Designing a minibinder against a Parcubacteria mRNA interferase

The target, an mRNA interferase from the Parcubacteria group (possibly a single domain of it): MPHIESYPKKGDIAWCTLNPIKGHEQSGLRPCVVISGSIFNQKTGTAVVCPITSKDKKDFYFRIVVETLTVKGFIMADQIRTVDWKERVIRIDGSVSVSALQKVYGTLSVLFDTV

The starting binder, 89 residues long: DDDDDERRRRRLKLAIILFLLAMFYDEPNLSEKQRKALAALAKASANDDEKPFTEEDFEFFRALNEAGILSEPFWKIIQSVVKRLKKRR

Predicted structure:
């Protein structure tokens, strides 16, 4: 049955089926922000994504608000994943702002320093 | 608890690999063999979310740096990650 027919683009909100990760990670069918660029996505068959949750996290520094016509919640940059987009992306449902993407990149830089 | 630490390390390892792959893939000095190796690492991460960051992963990035392929900001990020992982045992 249909998944997306073309590669996702940076900023897309992609509905992805995510594998469970042991612990408290997001799993199942979730909206995700695509943060990897179109060339990477097309040539590798994969995309780098961050899930979006409706649950408000207490960790202020890792919380990035998103609100579109169809998706409302918080981007969880600390749950960044690679997905096989042909297998896992069911549909594209709009996109996030450039400002939201820039906040994701800033949060990832902070995460690297705290490791 | 050790389980929480281990899950945090896996999450951070995946974030590091994915961040580097997303930023690094278009580096103009990479050979076709090296691009394929990075793509293979991306696919491995897509198939196994629990793959730990290993000394062999670090040696791969170190070899790229010795070949003059990594930019200094990328290499500093990789070194910082390894330093933190070794300290946190």
């Amino acid at each position: 049955m249909p998944h997306i027919e073309s590669y996702p683009k940076k900023g897309d909100i992609a509905w992805c089926t995510l594998n469970p990760i042991k612990g408290h990670e997001q799993s199942g069918l979730r909206p995700c922000v695509v943060i990897s660029g179109s060339i990477f996505n097309q040539k590798t068959g994969t995309a780098v994504v961050c899930p979006i949750t409706s649950k408000d996290k207490k960790d202020f520094y890792f919380r990035i608000v998103v609100e579109t016509l169809t998706v409302k919640g918080f981007i969880m940059a600390d749950q960044i994943r690679t997905v096989d987009w042909k297998e896992r992306v069911i549909r594209i449902d709009g996109s996030v702002s450039v400002s939201a993407l820039q906040k994701v990149y800033g949060t990832l830089s902070v995460l690297f320093d705290t490791v | 608890d050790d389980d929480d630490d281990e899950r945090r390390r896996r999450r951070l390892k995946l974030a590091i690999i994915l961040f580097l792959l997303a930023m690094f893939y278009d580096e103009p000095n990479l050979s076709e063999k090296q691009r394929k190796a990075l793509a293979a690492l991306a696919k491995a991460s897509a198939n196994d979310d629990e793959k730990p960051f290993t000394e062999e992963d670090f040696e791969f990035f170190r070899a790229l740096n010795e070949a003059g392929i990594l930019s200094e900001p990328f290499w500093k990020i990789i070194q910082s990650v390894v330093k933190r992982l070794k300290k946190r045992r």

The target site combined a hydrophobic helix carrying Leu108, Leu111 and Phe112, another helix carrying Ile39, Phe40 and Thr44, and the stretch from Ile80 to Asp84. The binder met it mainly through its first two helices. All structures and outcomes here were model predictions, and experiments might show otherwise. Each mutant was made from the best design so far, called the working design, and edited residues were always the binder's.

The first mutant changed arginine 11 to glutamate and leucine 18 to glycine. Arg11 had grazed target Asp78 and Gln79, while Leu18 lay against target Val48, Ile80, Arg81 and Thr82. Predicted binding went down, and no reliable pose emerged. Glycine may have left a hollow, or glutamate may have repelled target Asp78.

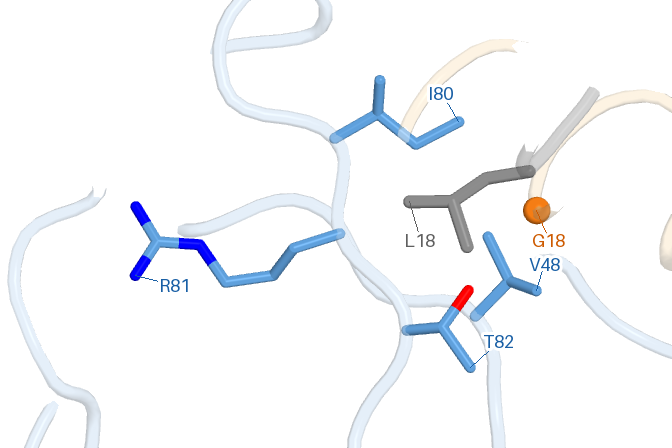
Leucine 18 to glycine beside target Val48, Ile80, Arg81 and Thr82, with the old side chain gray, the new one orange and target residues blue. Only one of the repeated predictions is pictured each time, with dashes for its possible hydrogen bonds; the discussion ignores those that don't recur across predictions.

Next came isoleucine 16 to valine and glutamate 50 to glycine. Ile16 had rested on target Phe112, and Glu50, in a loop, had no lasting partner. The target was predicted to be bound worse than by the working design. The placement was uncertain, leaving no contacts to explain the loss.

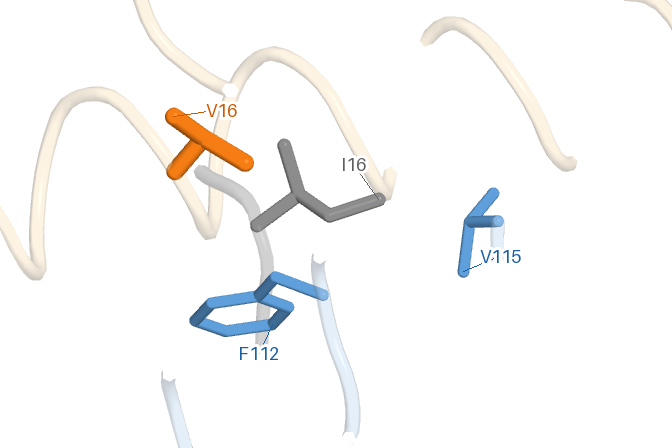
Isoleucine 16 to valine near target Phe112 and Val115.

Leucine 12 to valine was paired with phenylalanine 19 to tyrosine. Leu12 had touched target Val115, and Phe19 target Leu108 and Phe112. The pair disfavored modelled binding and gave no dependable pose. A shorter side chain or a hydroxyl among hydrophobic neighbors could have been responsible.

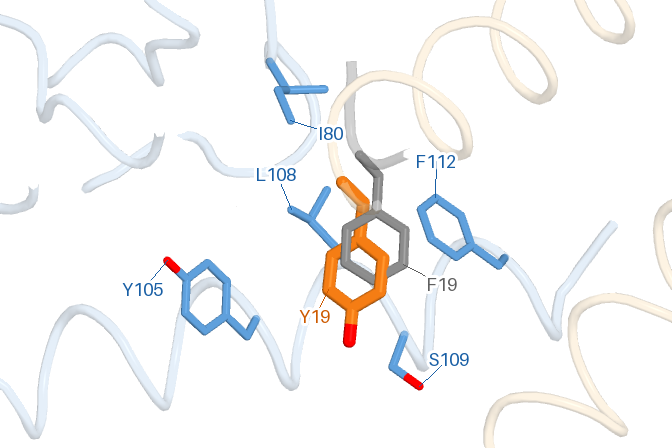
Phenylalanine 19 to tyrosine near target Tyr105, Leu108 and Phe112.

Another mutant combined leucine 18 to asparagine, at the contact with target Val48 and Ile80 to Thr82, with glutamate 50 to glutamine, outside the interface. Computed engagement was reduced, and the pose was unresolved. A polar amide probably suited that patch poorly.

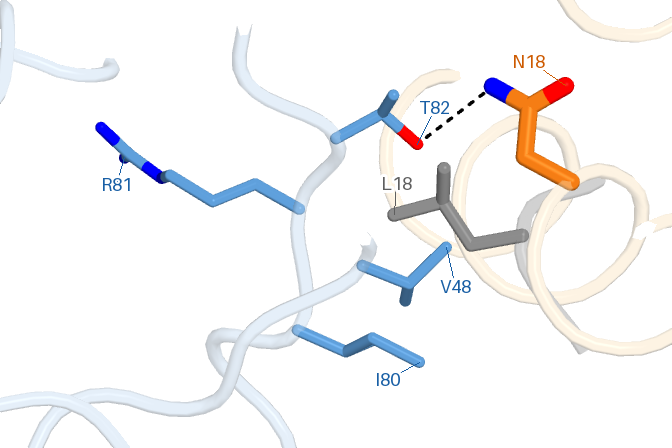
Leucine 18 to asparagine beside target Val48, Ile80, Arg81 and Thr82.

Serine 45 to alanine came with arginine 84 to aspartate. Ser45 had brushed target Thr82, and Arg84 had no regular partner. The predicted interaction roughly matched that of the working design, which was retained. Ala45 settled against target Thr82, and binder Leu20 and Ala42 reached target Phe112 and Thr44 respectively, apparently to little benefit.

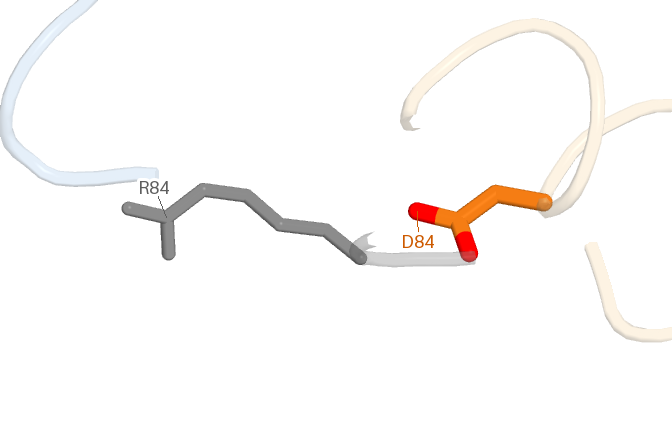
Arginine 84 to aspartate, with the old binder laid onto the new pose and no target residue close enough to draw.

The following edits were alanine 15 to glycine and phenylalanine 74 to glutamine. Ala15 had lightly touched target Ile80 and Phe112, while Phe74 held no stable target contact. This mutant was predicted to bind better and became the working design. Gly15 skimmed target Val48 and Ile80, and binder Leu12 gained target Asp78. Losing a methyl group may have let the first helix reseat, though the edits were not separated.

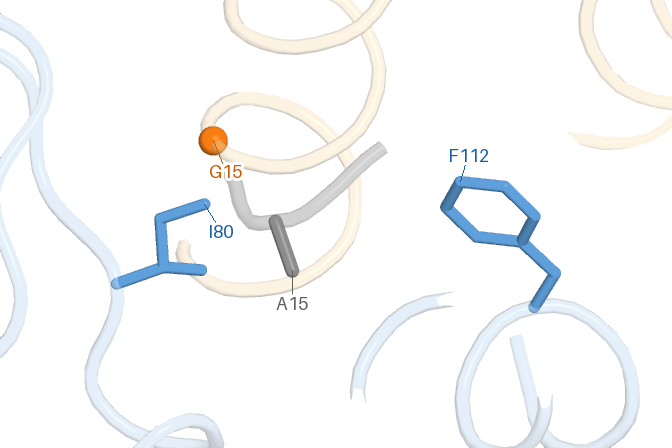
Alanine 15 to glycine near target Ile80 and Phe112.

Methionine 23 to glutamine and glutamate 32 to aspartate altered residues with no persistent target contact. Predicted binding went up, and both edits were carried forward. Neither new residue engaged the target, so the contacts did not explain the gain.

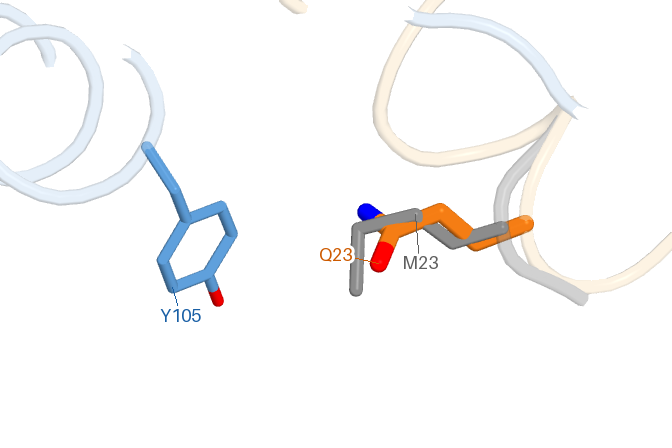
Methionine 23 to glutamine near target Tyr105.

Then came leucine 12 to tyrosine and alanine 46 to glycine. Leu12 now lay against target Asp78 and Leu111, and Ala46 against target Thr82, Val83 and Asp84. The target was predicted to be bound far worse, with no trustworthy pose. Tyrosine may have crowded its site, while glycine removed a contacting methyl group and could have loosened the second helix.

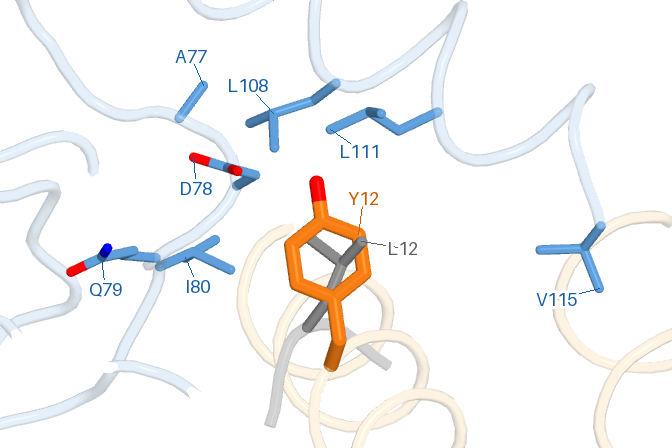
Leucine 12 to tyrosine near target Asp78, Leu111 and Val115.

Arginine 7 to tyrosine accompanied alanine 22 to glycine. Arg7 had no steady partner, whereas Ala22 sat on target Phe40. The edits strongly disfavored modelled binding. Tyr7 found no partner and Gly22 only grazed Phe40, suggesting that the methyl group against that ring had mattered.

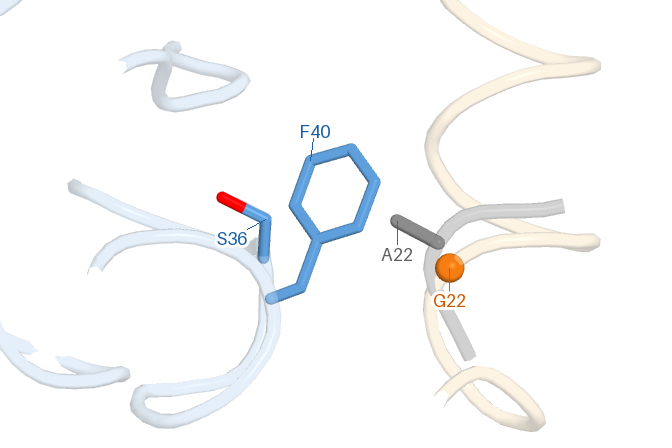
Alanine 22 to glycine near target Ser36 and Phe40.

Phenylalanine 19 to tyrosine returned, now with arginine 11 to asparagine. In this working design Phe19 nestled among target Ile35, Ile80, Tyr105 and Leu108, and Arg11 brushed target Ile21 and Ile80. Computed engagement was greatly reduced. Asn11 lost those light contacts, and Tyr19 kept only Ile35 and Tyr105. The hydroxyl plausibly displaced the ring from its hydrophobic pocket.

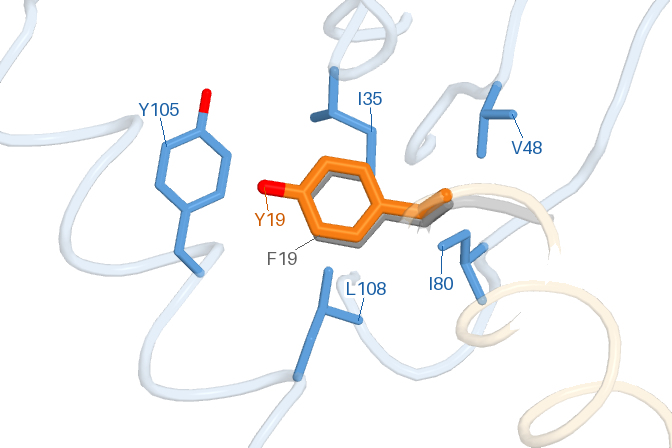
Phenylalanine 19 to tyrosine among target Ile35, Ile80, Tyr105 and Leu108.

Arginine 11 to asparagine was also tried with alanine 46 to histidine, where the alanine met target Thr82 to Asp84. The predicted interaction was much weaker, and the binder could not be placed reliably. Histidine was perhaps too bulky, although the shared Asn11 might have contributed to both this loss and the previous one.

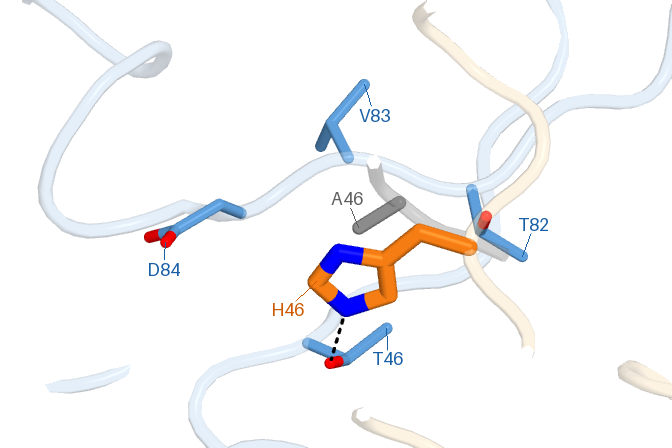
Alanine 46 to histidine beside target Thr82, Val83 and Asp84.

Arginine 8 to leucine and serine 45 to leucine replaced residues that had just reached target Asp78 and Thr82, respectively. The mutant was predicted to bind far worse. Yet Leu8 leaned on target Gln79, Leu45 still brushed Thr82, and binder Leu18 gained target Phe40, Val48 and Thr82. These contacts did not account for the drop, though losing a positive charge near Asp78 might have mattered.

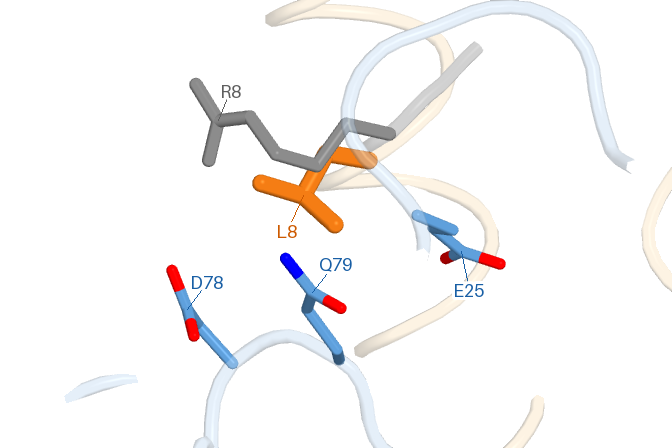
Arginine 8 to leucine near target Glu25, Asp78 and Gln79.

Phenylalanine 19 to isoleucine, in the pocket around target Ile35 and Leu108, was combined with serine 45 to asparagine, at the edge of target Thr82. Predicted binding fell sharply, without a credible pose. Together with the tyrosine mutants, this suggested that the pocket needed a flat, nonpolar ring.

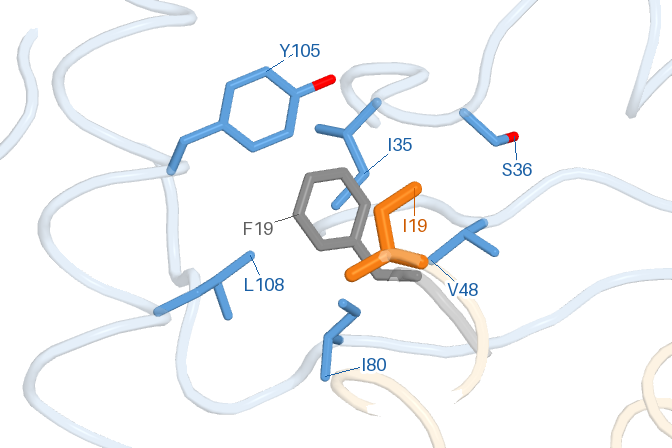
Phenylalanine 19 to isoleucine among target Ile35, Ile80, Tyr105 and Leu108.

Isoleucine 16 to threonine came with arginine 84 to glutamate. Ile16 had been touching target Leu111 and Phe112, and Arg84 nothing consistently. The target was predicted to be bound about as well as by the working design, which stayed in place. Thr16 kept only Phe112, and Glu84 remained free. This tolerance cast doubt on size alone as the cause of the earlier valine mutant's loss.

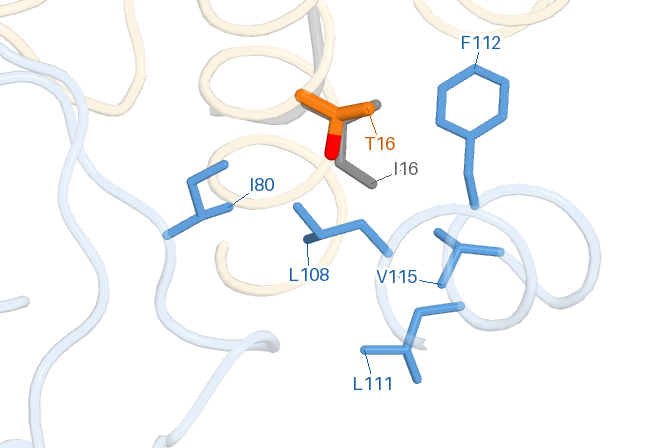
Isoleucine 16 to threonine near target Leu111 and Phe112.

Alanine 42 to phenylalanine was paired with arginine 84 to serine. Ala42 had rested on target Phe40 and Thr46, while Arg84 was unengaged. The pair disfavored modelled binding. Phe42 kept the same partners and binder Phe19 gained target Val48, but binder Tyr25 lost target Ile39. Since position 84 had tolerated other edits, the likelier cause was the large ring shifting the helices.

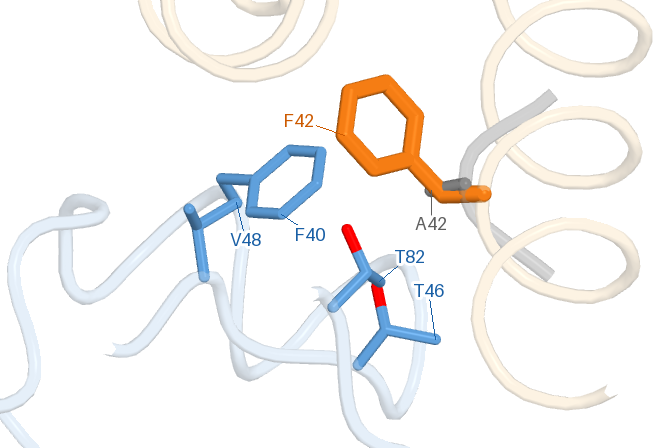
Alanine 42 to phenylalanine beside target Phe40 and Thr46.

Another mutant carried arginine 7 to aspartate and aspartate 26 to valine. Arg7 had no fixed partner, and Asp26, in a loop, lay against target Ile39. Computed engagement was far lower. Asp7 grazed target Lys22 and Val26 still met Ile39, so the contacts offered no clear explanation.

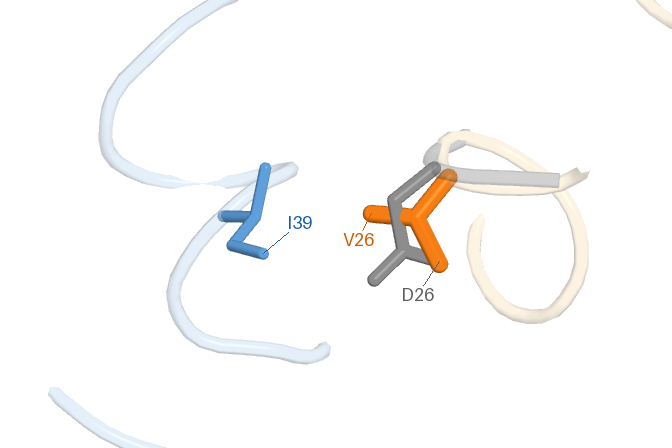
Aspartate 26 to valine beside target Ile39.

Isoleucine 16 to leucine was made with lysine 43 to arginine. Ile16 had contacted target Leu111 and Phe112, while binder Lys43 touched target Thr46 and formed a salt bridge with target Asp84. The predicted interaction was stronger, and both edits were kept. Leu16 additionally reached target Ile80, Leu108 and Val115. Arg43 gave up the salt bridge, lay against target Thr44 and hydrogen-bonded to the backbone of target Lys43 and Thr44. Leucine, branching farther from the backbone, probably filled the hydrophobic surface better, and arginine offered more hydrogen-bond donors, but neither was tested alone.

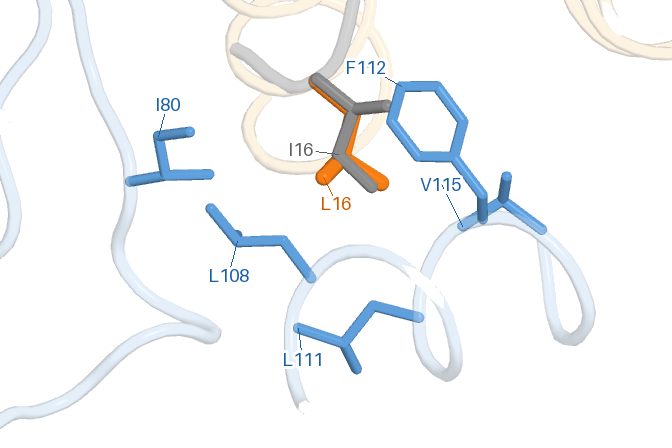
Isoleucine 16 to leucine among target Ile80, Leu108, Leu111, Phe112 and Val115.

That mutant was the best overall, with a confidently modelled interface and far better predicted binding than the start. It carried Gly15, Leu16, Gln23, Asp32, Arg43 and Gln74.

Its sequence: DDDDDERRRRRLKLGLILFLLAQFYDEPNLSDKQRKALAALARASANDDEKPFTEEDFEFFRALNEAGILSEPQWKIIQSVVKRLKKRR

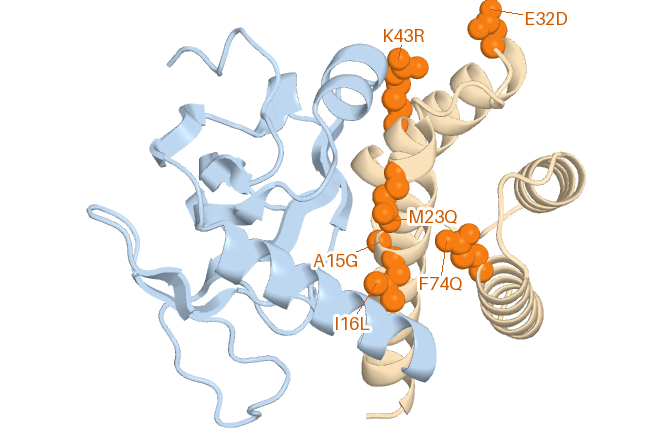
The final complex, with the target pale blue, the binder pale orange and side chains that differ from the start as orange spheres.

With the caution that every edit came in a pair, the predictions favored a hydrophobic first helix: leucines at binder positions 12 and 16 against target Leu111 and Val115, Leu16 and Leu20 against target Phe112, and phenylalanine at 19 among target Ile35, Ile80, Tyr105 and Leu108. They favored small residues where the surfaces came close, with glycine at binder position 15, alanines at 22 and 42 against target Phe40, and alanine at 46 against target Thr82 to Asp84. Binder Tyr25 covered the target helix around Phe40, and binder Arg43 bonded to its backbone. What the predictions argued against was glycine at binder positions 18, 22 or 46, bulk at 12, 42, 45 or 46, and replacing Phe19. Mutants lacking binder Arg7, Arg8 or Arg11 also always fared worse in the models, whereas position 84 appeared tolerant.